Target, a DUF4387 domain-containing protein from Bacillota (possibly one domain of it): MAETKNIRELVDVIRSKNAGPYEITFDFIFKSFDIYEKVKASKVINERLIAELYDIAIEDVISVINYDQAKAIKATIVRPRSSGAVGETDVYGAQQHAPLLSIEVPWERSKYEED

Starting antibody Fv: VH: EVQLVQSGAEVKKPGASVKVSCKASGYTFTAYSIYWVRQAPGQGLEWIGEIFTRSGRANFNEKFKSRATLTVDTSTSTAYLELSSLRSEDTAVYYCARMVPDGYWGQGTLVTVSS VL: DIQMTQSPSSLSASVGDRVTITCKASQNIKTDLAWFQQKPGKAPKGLIYSADILQSGVPSRFSGSGSGTDFTLTISSLQPEDFATYYCQQYNSDPLTFGQGTKVEIK

Here is the predicted structure of the unmutated complex.
């Protein structure tokens, strides 16, 4: 009995795109404002988790930014110096965000969250 | 539920090596790093290193870099710490942990180094 | 390396007291700070991450605050099970570093 939900249950889409010659962005676009607010408040999607998922140094995670009006969270990373691994996945886009599909978000009622 | 279960206590002589195991369950093992932390008797907590479970690449506290080896076996969801050239000051409880965003710790493995 | 300095190193308190523990980082760590509780002979237990987010299953009497370099853990009404050592830990930069701990003892 897990007290979590997988990120793909919570988003409409996760997408990636190049944000310049050495940067990749990932957009988490959530299904509703209620879902977005819970995920934002949990701070599960943070710089260190992104670094862990992409096997990069923490300083290579440029930002994790909340966009309230869009129900979105945007993460930006520096491409690894060996661009072949990350660059190889750019061809399909969806493969580039595949590590993010493993994210589990705490999903339970608590005194601070629901009352 | 997230669980980290460690191997049992060890008694070693100076100059020997020890290998501590940490078996994870209740989550996607390759989505999160495993951290290793130790605590000498009556002392505080000291970070040893981190292993990226998807790639097997490790990141170390410089103090331990020459003597510590971190590995994973993803087929068994198990992480390993090996510490070589043991000295009496290496006597400590060794913990594995998943720390991002929320902390889950193994029960600890006492390693005693005595002549 | 980022040094984490806790204050006080120890304190004595009674059940029902409000307890405040501080943690100072040697440089800006934004909100990348966690608090752990450890009882003798036990593994650390996560209380708070991201400076002020209470972990699931942690009693609401625990709260955290702060950003940048100055952080606080507060226990609003100390309970018998809260007598333990408390550690702060930064995860903004490697190496990960811990405060030296604050021992909360029964008065």
């Amino acid at each position: 009995m897990a007290e979590t939900k997988n990120i793909r249950e919570l988003v409409d889409v996760i997408r990636s795109k190049n944000a310049g010659p050495y940067e990749i962005t990932f957009d988490f676009i959530f299904k509703s404002f209620d879902i977005y607010e819970k995920v934002k408040a949990s701070k599960v999607i943070n710089e260190r988790l992104i670094a862990e998922l992409y096997d990069i140094a923490i300083e290579d995670v440029i930002s994790v930014i909340n966009y309230d009006q869009a129900k979105a969270i945007k993460a930006t990373i520096v491409r690894p110096r060996s661009s072949g691994a990350v660059g190889e996945t750019d061809v399909y886009g969806a493969q580039q965000h595949a590590p993010l599909l493993s994210i589990e978000v705490p999903w339970e009622r608590s005194k601070y969250e629901e009352d | 539920e997230v669980q980290l279960v460690q191997s049992g206590a060890e008694v070693k002589k100076p100059g020997a090596s020890v290998k501590v195991s940490c078996k994870a369950s209740g989550y996607t093992f390759t989505a999160y790093s495993i951290y290793w932390v130790r605590q000498a008797p009556g002392q505080g907590l000291e970070w040893i290193g981190e292993i990226f479970t998807r790639s097997g690449r490790a990141n170390f506290n410089e103090k331990f870099k020459s003597r510590a080896t971190l590995t994973v076996d993803t087929s068994t969801s198990t992480a390993y710490l090996e510490l070589s050239s043991l000295r009496s000051e290496d006597t400590a409880v060794y913990y594995c942990a998943r720390m991002v965003p929320d902390g889950y710790w193994g029960q600890g493995t006492l390693v005693t180094v005595s002549s | 390396d980022i040094q984490m300095t806790q204050s006080p190193s120890s304190l004595s308190a009674s059940v029902g007291d409000r307890v405040t523990i501080t943690c100072k980082a040697s440089q800006n760590i934004k909100t990348d700070l966690a608090w752990f509780q450890q009882k003798p002979g036990k593994a650390p237990k996560g209380l708070i991450y991201s400076a002020d987010i209470l972990q699931s299953g942690v009693p609401s009497r625990f709260s955290g605050s702060g950003s940048g370099t100055d952080f606080t853990l507060t226990i609003s009404s100390l309970q018998p099970e809260d007598f333990a050592t408390y550690y702060c830990q930064q995860y903004n930069s490697d190496p990960l570093t811990f405060g030296q701990g604050t021992k909360v003892e029964i008065k």

The site was mostly helix and loop, running from Ala41 to Ile58, with a neighbouring patch around Ser102 and Pro106. In the starting design, the heavy chain faced Leu49, Glu52 and Asp55, the light chain faced Ser42, Lys43 and Glu47, and both reached Arg48. Antibody residues carry H: or L: and are numbered sequentially along each chain; residues without a prefix belong to the target.

All structures and effects on binding were computed, not measured. Each candidate was built on and compared with the baseline, the best design up to that point.

With H:Ala31→Ser/L:Asp94→Tyr, predicted binding was weaker. L:Asp94 in CDR-L3 had formed a salt bridge with Arg48, which a neutral tyrosine cannot do, while H:Ala31 in CDR-H1 had only grazed the target. Losing the charge pair was a plausible cause, but the candidate could not be placed reliably on the target.

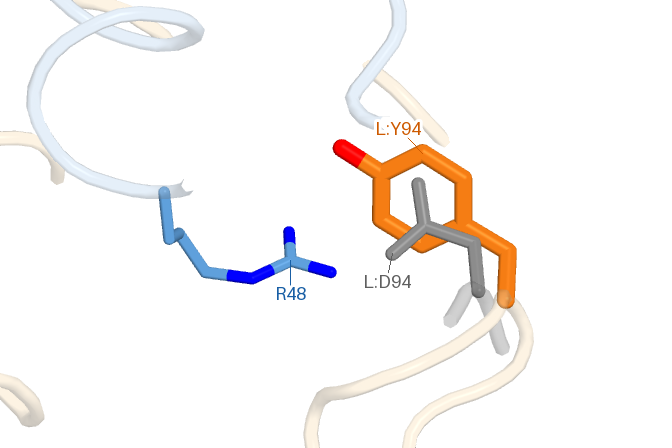
L:Asp94→Tyr near Arg48, with the candidate laid onto the baseline pose; in the close-ups the old side chain is gray, the new one orange and the target blue. Here and below, any dashes link polar atoms that lie close in one sampled model; the description keeps to bonds found in a majority of the models.

H:Ser33→Thr/H:Phe52→Ser was predicted to be harmful. H:Ser33 in CDR-H1 had lain against Glu52 and hydrogen-bonded to it through its backbone, and the ring of H:Phe52 in CDR-H2 had covered Glu52 and Asp55. The new binding mode was uncertain. Threonine may have crowded a close contact, or serine may have left the ring's space empty.

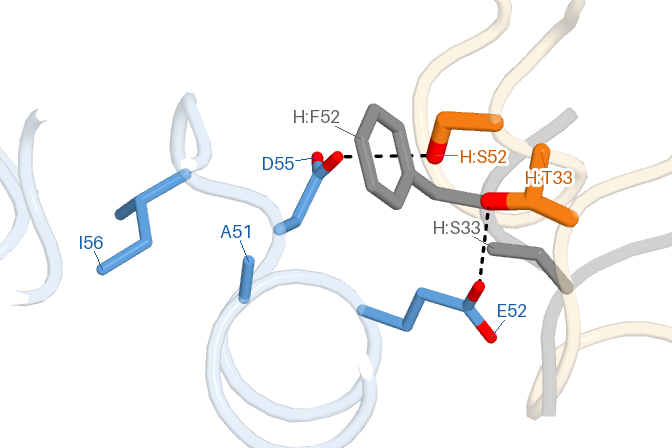
H:Ser33→Thr and H:Phe52→Ser with Ala51, Glu52, Asp55 and Ile56.

H:Phe52→Tyr/L:Asn92→Glu gave weaker predicted binding. Tyrosine kept the ring that had rested on Glu52 and Asp55 but added a hydroxyl. L:Asn92 in CDR-L3 had only brushed Arg48 and Ile58, and glutamate brought a negative charge there. No dependable pose emerged to show which change mattered.

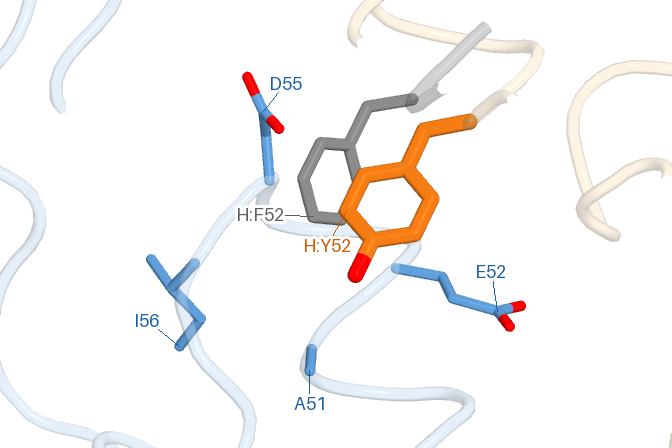
H:Phe52→Tyr with Ala51, Glu52, Asp55 and Ile56.

For H:Tyr32→Thr/L:Thr31→Lys, the prediction was weaker binding. H:Tyr32 in CDR-H1 had packed against Leu49, and threonine offers far less surface to a leucine. L:Thr31 in CDR-L1 had sat at the edge of Lys43, where another lysine could be repelled. Both explanations remained inferences, since the modelled complex was unreliable.

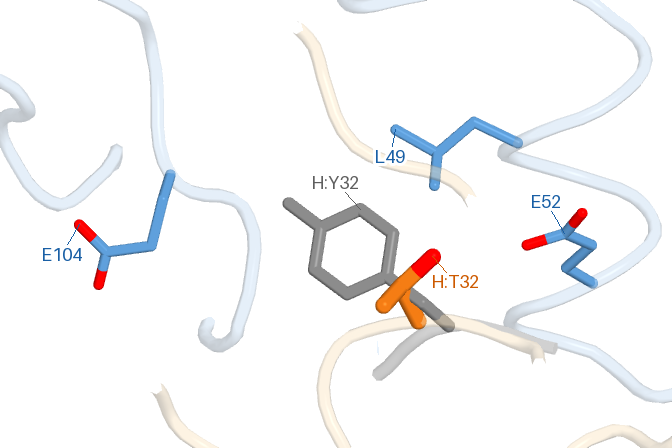
H:Tyr32→Thr near Leu49, Glu52 and Glu104, with the candidate laid onto the baseline pose.

H:Arg54→Tyr/L:Leu54→Ile was predicted to be harmful. H:Arg54 in CDR-H2 had made only glancing contact with Leu53 and Asp55, and L:Leu54 in CDR-L2 had no consistent contact at all. The candidate had no trustworthy pose, and the old contacts did not explain the result.

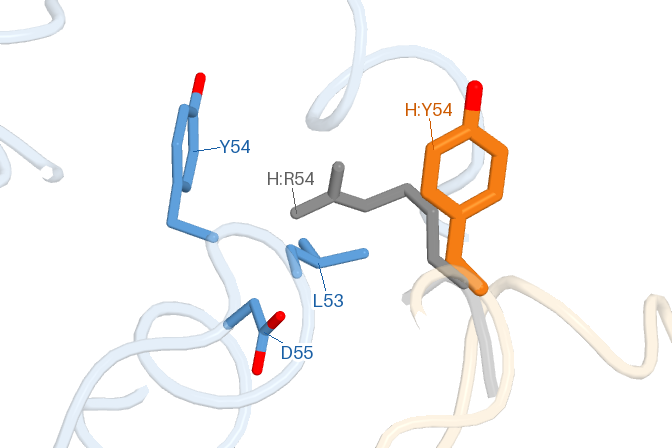
H:Arg54→Tyr with Leu53, Tyr54 and Asp55.

Predicted binding was weaker with H:Tyr32→Asn/H:Pro101→Lys. The ring on Leu49 gave way to a small polar side chain, and the CDR-H3 proline that had rested on Val44 became long and charged. The resulting pose was uncertain, but both changes seemed poorly matched to hydrophobic partners.

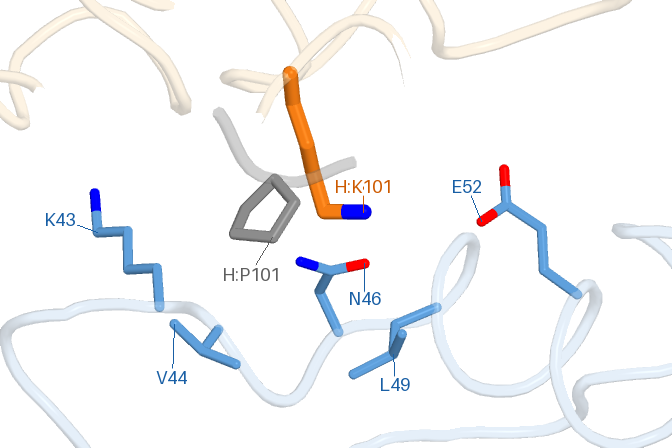
H:Pro101→Lys with Lys43, Val44, Asn46, Leu49 and Glu52.

With H:Ala31→Ser/H:Pro101→Val, predicted binding was much stronger. H:Val101 kept the packing on Val44, and H:Ser31 lightly touched Leu53 and Ser102, much as alanine had. Valine may have preserved a hydrophobic fit while freeing the loop from proline's constraint, though such similar contacts hardly explained so large a gain. Both changes entered the baseline. The serine's presence here also cast suspicion on L:Asp94→Tyr, its partner in the first candidate.

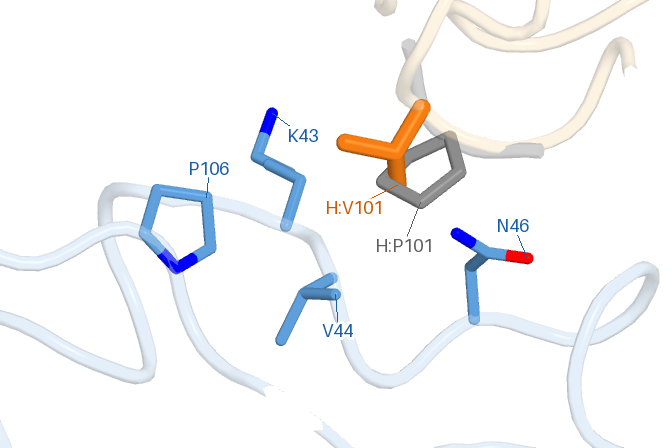
H:Pro101→Val with Lys43, Val44, Asn46 and Pro106.

H:Asp102→Gly/L:Tyr91→Trp was predicted to be helpful. In CDR-L3, L:Trp91 retained the backbone hydrogen bond to Arg48, and its broader ring lay against both Asn46 and Arg48. Neither aspartate nor glycine at H:102 in CDR-H3 touched the target consistently, although removing the charge or loosening the loop could have acted indirectly. The pair was carried forward, with the credit unresolved.

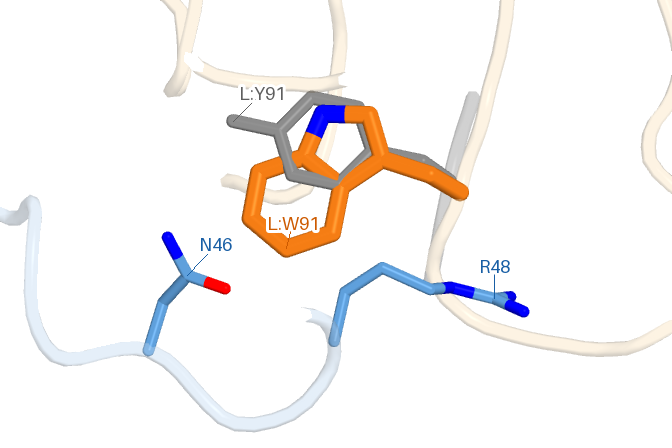
L:Tyr91→Trp with Asn46 and Arg48.

H:Phe52→His/L:Asp32→Arg led to weaker predicted binding. L:Arg32 in CDR-L1 turned a like-charge approach to Glu47 into a salt bridge and packed on Ile58, but the bridge from L:Lys30 to Glu47 disappeared. H:His52 kept contact with Asp55 and lost it with Glu52. Elsewhere, H:Tyr35 and H:Glu50 gained polar contacts with Arg48, and H:Arg57 packed on Asp55. The arginine may merely have displaced an existing partner of Glu47, leaving too little to offset the loss of phenylalanine.

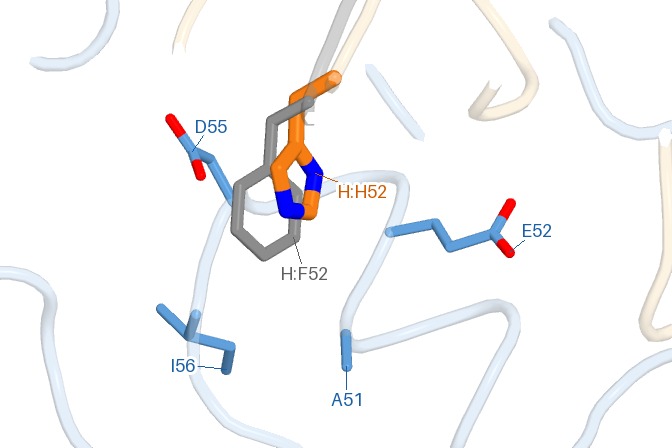
H:Phe52→His with Ala51, Glu52, Asp55 and Ile56.

H:Ser55→Lys/L:Thr31→Asp was predicted to be harmful. L:Asp31 formed a salt bridge with Lys43, and H:Glu50 gained one with Arg48. In CDR-H2, however, the hydrogen bond from H:Ser55 to Asp55 was lost, and the lysine only skimmed Asp55, Glu88 and Val91. A short hydroxyl side chain apparently served Asp55 better than a long, flexible one of opposite charge.

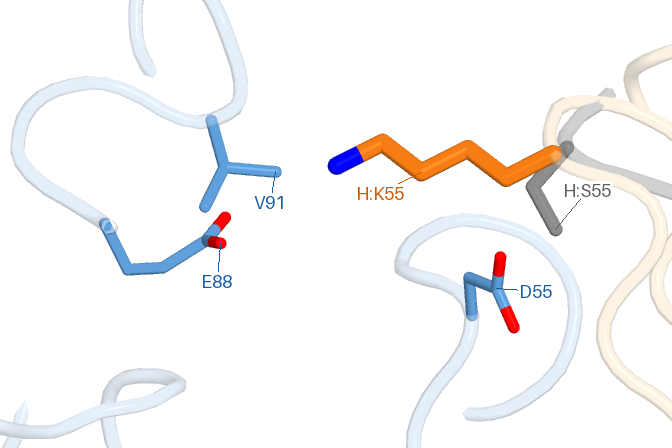
H:Ser55→Lys with Asp55, Glu88 and Val91.

Binding was predicted to be much weaker with H:Phe52→His/L:Asp94→Phe. Histidine hydrogen-bonded to Asp55 and packed against it, but again left Glu52 without the ring's cover. L:Phe94 lay against Arg48 in place of the salt bridge. Together with the earlier tyrosine at L:94, this suggested that an aromatic ring was a poor substitute for the acid, although neither had been tried alone.

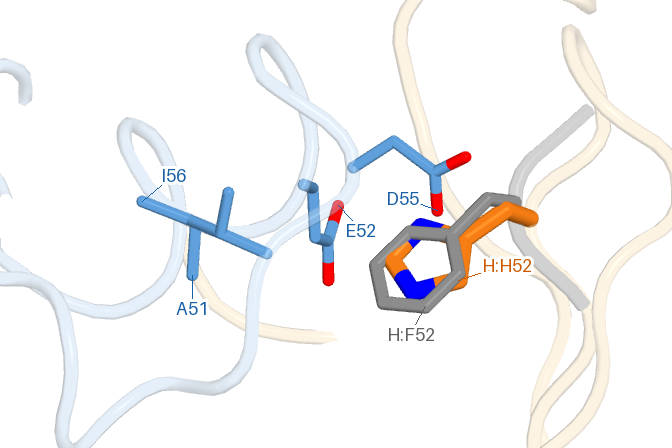
H:Phe52→His beside Ala51, Glu52, Asp55 and Ile56.

L:Tyr49→Phe/L:Leu96→Glu was predicted to be very harmful. The framework residue L:Tyr49 had hydrogen-bonded to the backbone of Ser42, and phenylalanine lacks the necessary hydroxyl. L:Leu96 in CDR-L3 had scarcely reached Arg48, but this position usually helps pack the two antibody chains together, where a charge could be costly. With no credible pose, neither explanation could be checked.

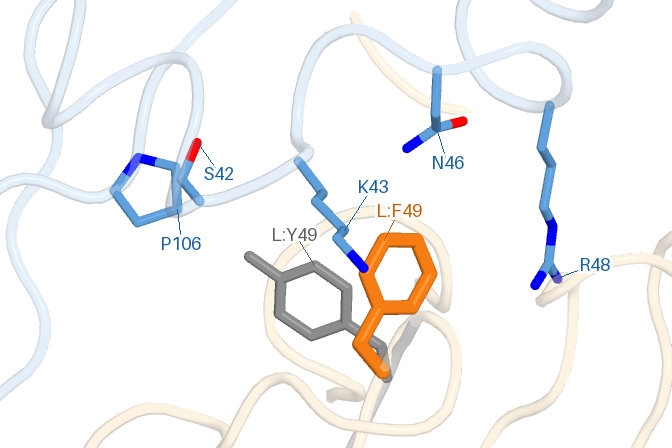
L:Tyr49→Phe with Ser42, Lys43, Asn46, Arg48 and Pro106.

H:Ser55→Ala/L:Ile53→Phe made predicted binding much weaker. Alanine still touched Asp55 but could not supply the side-chain hydrogen bond. In CDR-L2, L:Ile53 had packed on Ser42 and Lys43, whereas phenylalanine left Lys43 and reached Ala41 and Pro106 alongside Ser42. H:Tyr35 also stopped packing on Glu52. The missing hydroxyl, the bulkier ring or both may have disturbed the fit.

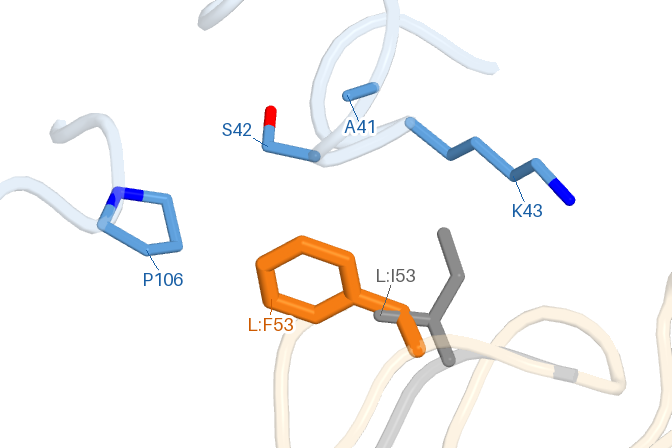
L:Ile53→Phe with Ala41, Ser42, Lys43 and Pro106.

For H:Ser31→Gly/H:Ser55→Pro, predicted binding was much weaker. In this baseline, H:Ser31 hydrogen-bonded to Ser102 and H:Ser55 to Asp55. The changes removed both hydroxyls, and proline could also have distorted CDR-H2. The candidate's position on the target was left in doubt.

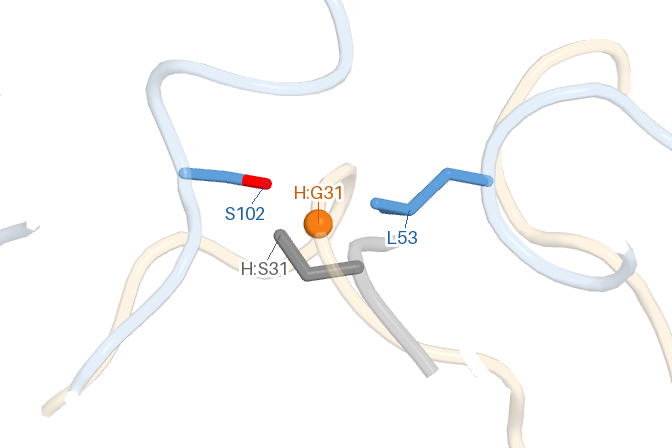
H:Ser31→Gly with Leu53 and Ser102.

L:Thr31→Asp/L:Ile53→Val was predicted to be helpful. Where threonine had hardly reached Lys43, L:Asp31 made a salt bridge, and the smaller L:Val53 kept the packing on Ser42 and Lys43. The same bridge had appeared alongside H:Ser55→Lys, which suggested that the lysine had been the liability in that candidate. Charge pairing was the likeliest source of this gain, though valine may have contributed. Both changes joined the baseline.

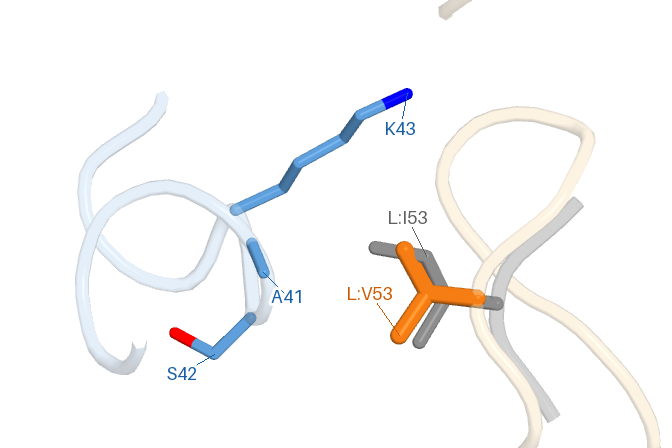
L:Ile53→Val with Ala41, Ser42 and Lys43.

L:Tyr49→His/L:Trp91→Tyr was predicted to be harmless, with binding about the same. L:His49 stayed against Lys43 but lost the packing and hydrogen bond at Ser42. L:Tyr91 gave up Asn46 while keeping its packing and backbone hydrogen bond at Arg48. The lost contacts were therefore either dispensable or offset by something unseen, which argued against crediting the earlier gain to tryptophan alone. The baseline was left unchanged.

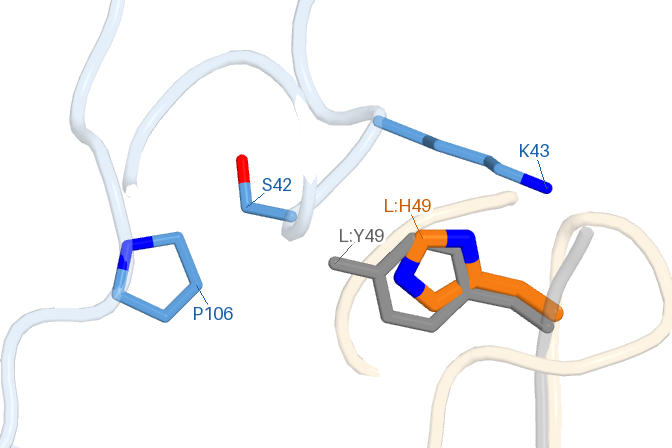
L:Tyr49→His with Ser42, Lys43 and Pro106.

The best design carried H:Ala31→Ser/H:Pro101→Val/H:Asp102→Gly/L:Thr31→Asp/L:Ile53→Val/L:Tyr91→Trp. Its predicted binding was much stronger than that of the starting design, and its interface was modelled with confidence.

Final sequence: VH: EVQLVQSGAEVKKPGASVKVSCKASGYTFTSYSIYWVRQAPGQGLEWIGEIFTRSGRANFNEKFKSRATLTVDTSTSTAYLELSSLRSEDTAVYYCARMVVGGYWGQGTLVTVSS VL: DIQMTQSPSSLSASVGDRVTITCKASQNIKDDLAWFQQKPGKAPKGLIYSADVLQSGVPSRFSGSGSGTDFTLTISSLQPEDFATYYCQQWNSDPLTFGQGTKVEIK

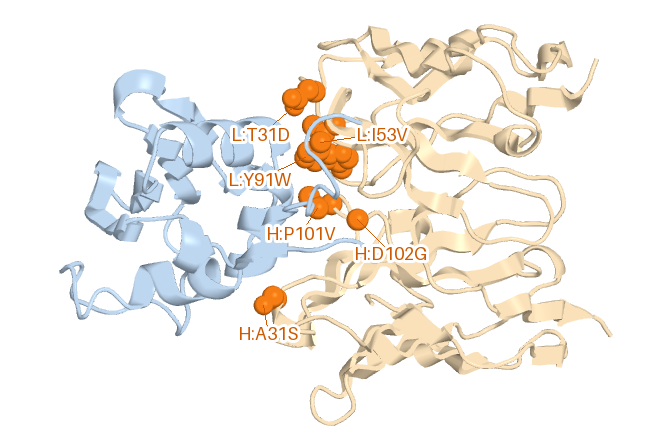
The whole final complex, with the target pale blue, the antibody pale orange and the side chains that differ from the start as orange spheres.

On the heavy chain, the predictions favored hydrogen bonds and ring packing around Glu52 and Asp55. H:Ser33, H:Tyr35 and H:Phe52 held Glu52, while Asp55 took a hydrogen bond from H:Ser55 and a salt bridge from H:Arg57. The hydrophobic residues suited uncharged partners, with H:Tyr32 on Leu49 and H:Val101 on Val44 and Pro106. A small hydroxyl side chain at H:31 reached Ser102.

On the light chain, they favored complementary charges: acids at L:31 and L:52 for Lys43, an acid at L:94 for Arg48, and lysine at L:30 for Glu47. Either tryptophan or tyrosine at L:91 could lie against Arg48, and a compact aliphatic residue at L:53 fitted Ser42 and Lys43. The hydrogen bond from L:49 to Ser42 appeared less essential.

Because changes came in pairs, the warnings were tentative. The predictions disfavored replacing H:Phe52 or H:Ser55, shrinking H:Tyr32, putting lysine at H:101 or L:31, and placing a ring at L:53 or L:94. They also gave little reason to add a salt bridge at the expense of established contacts.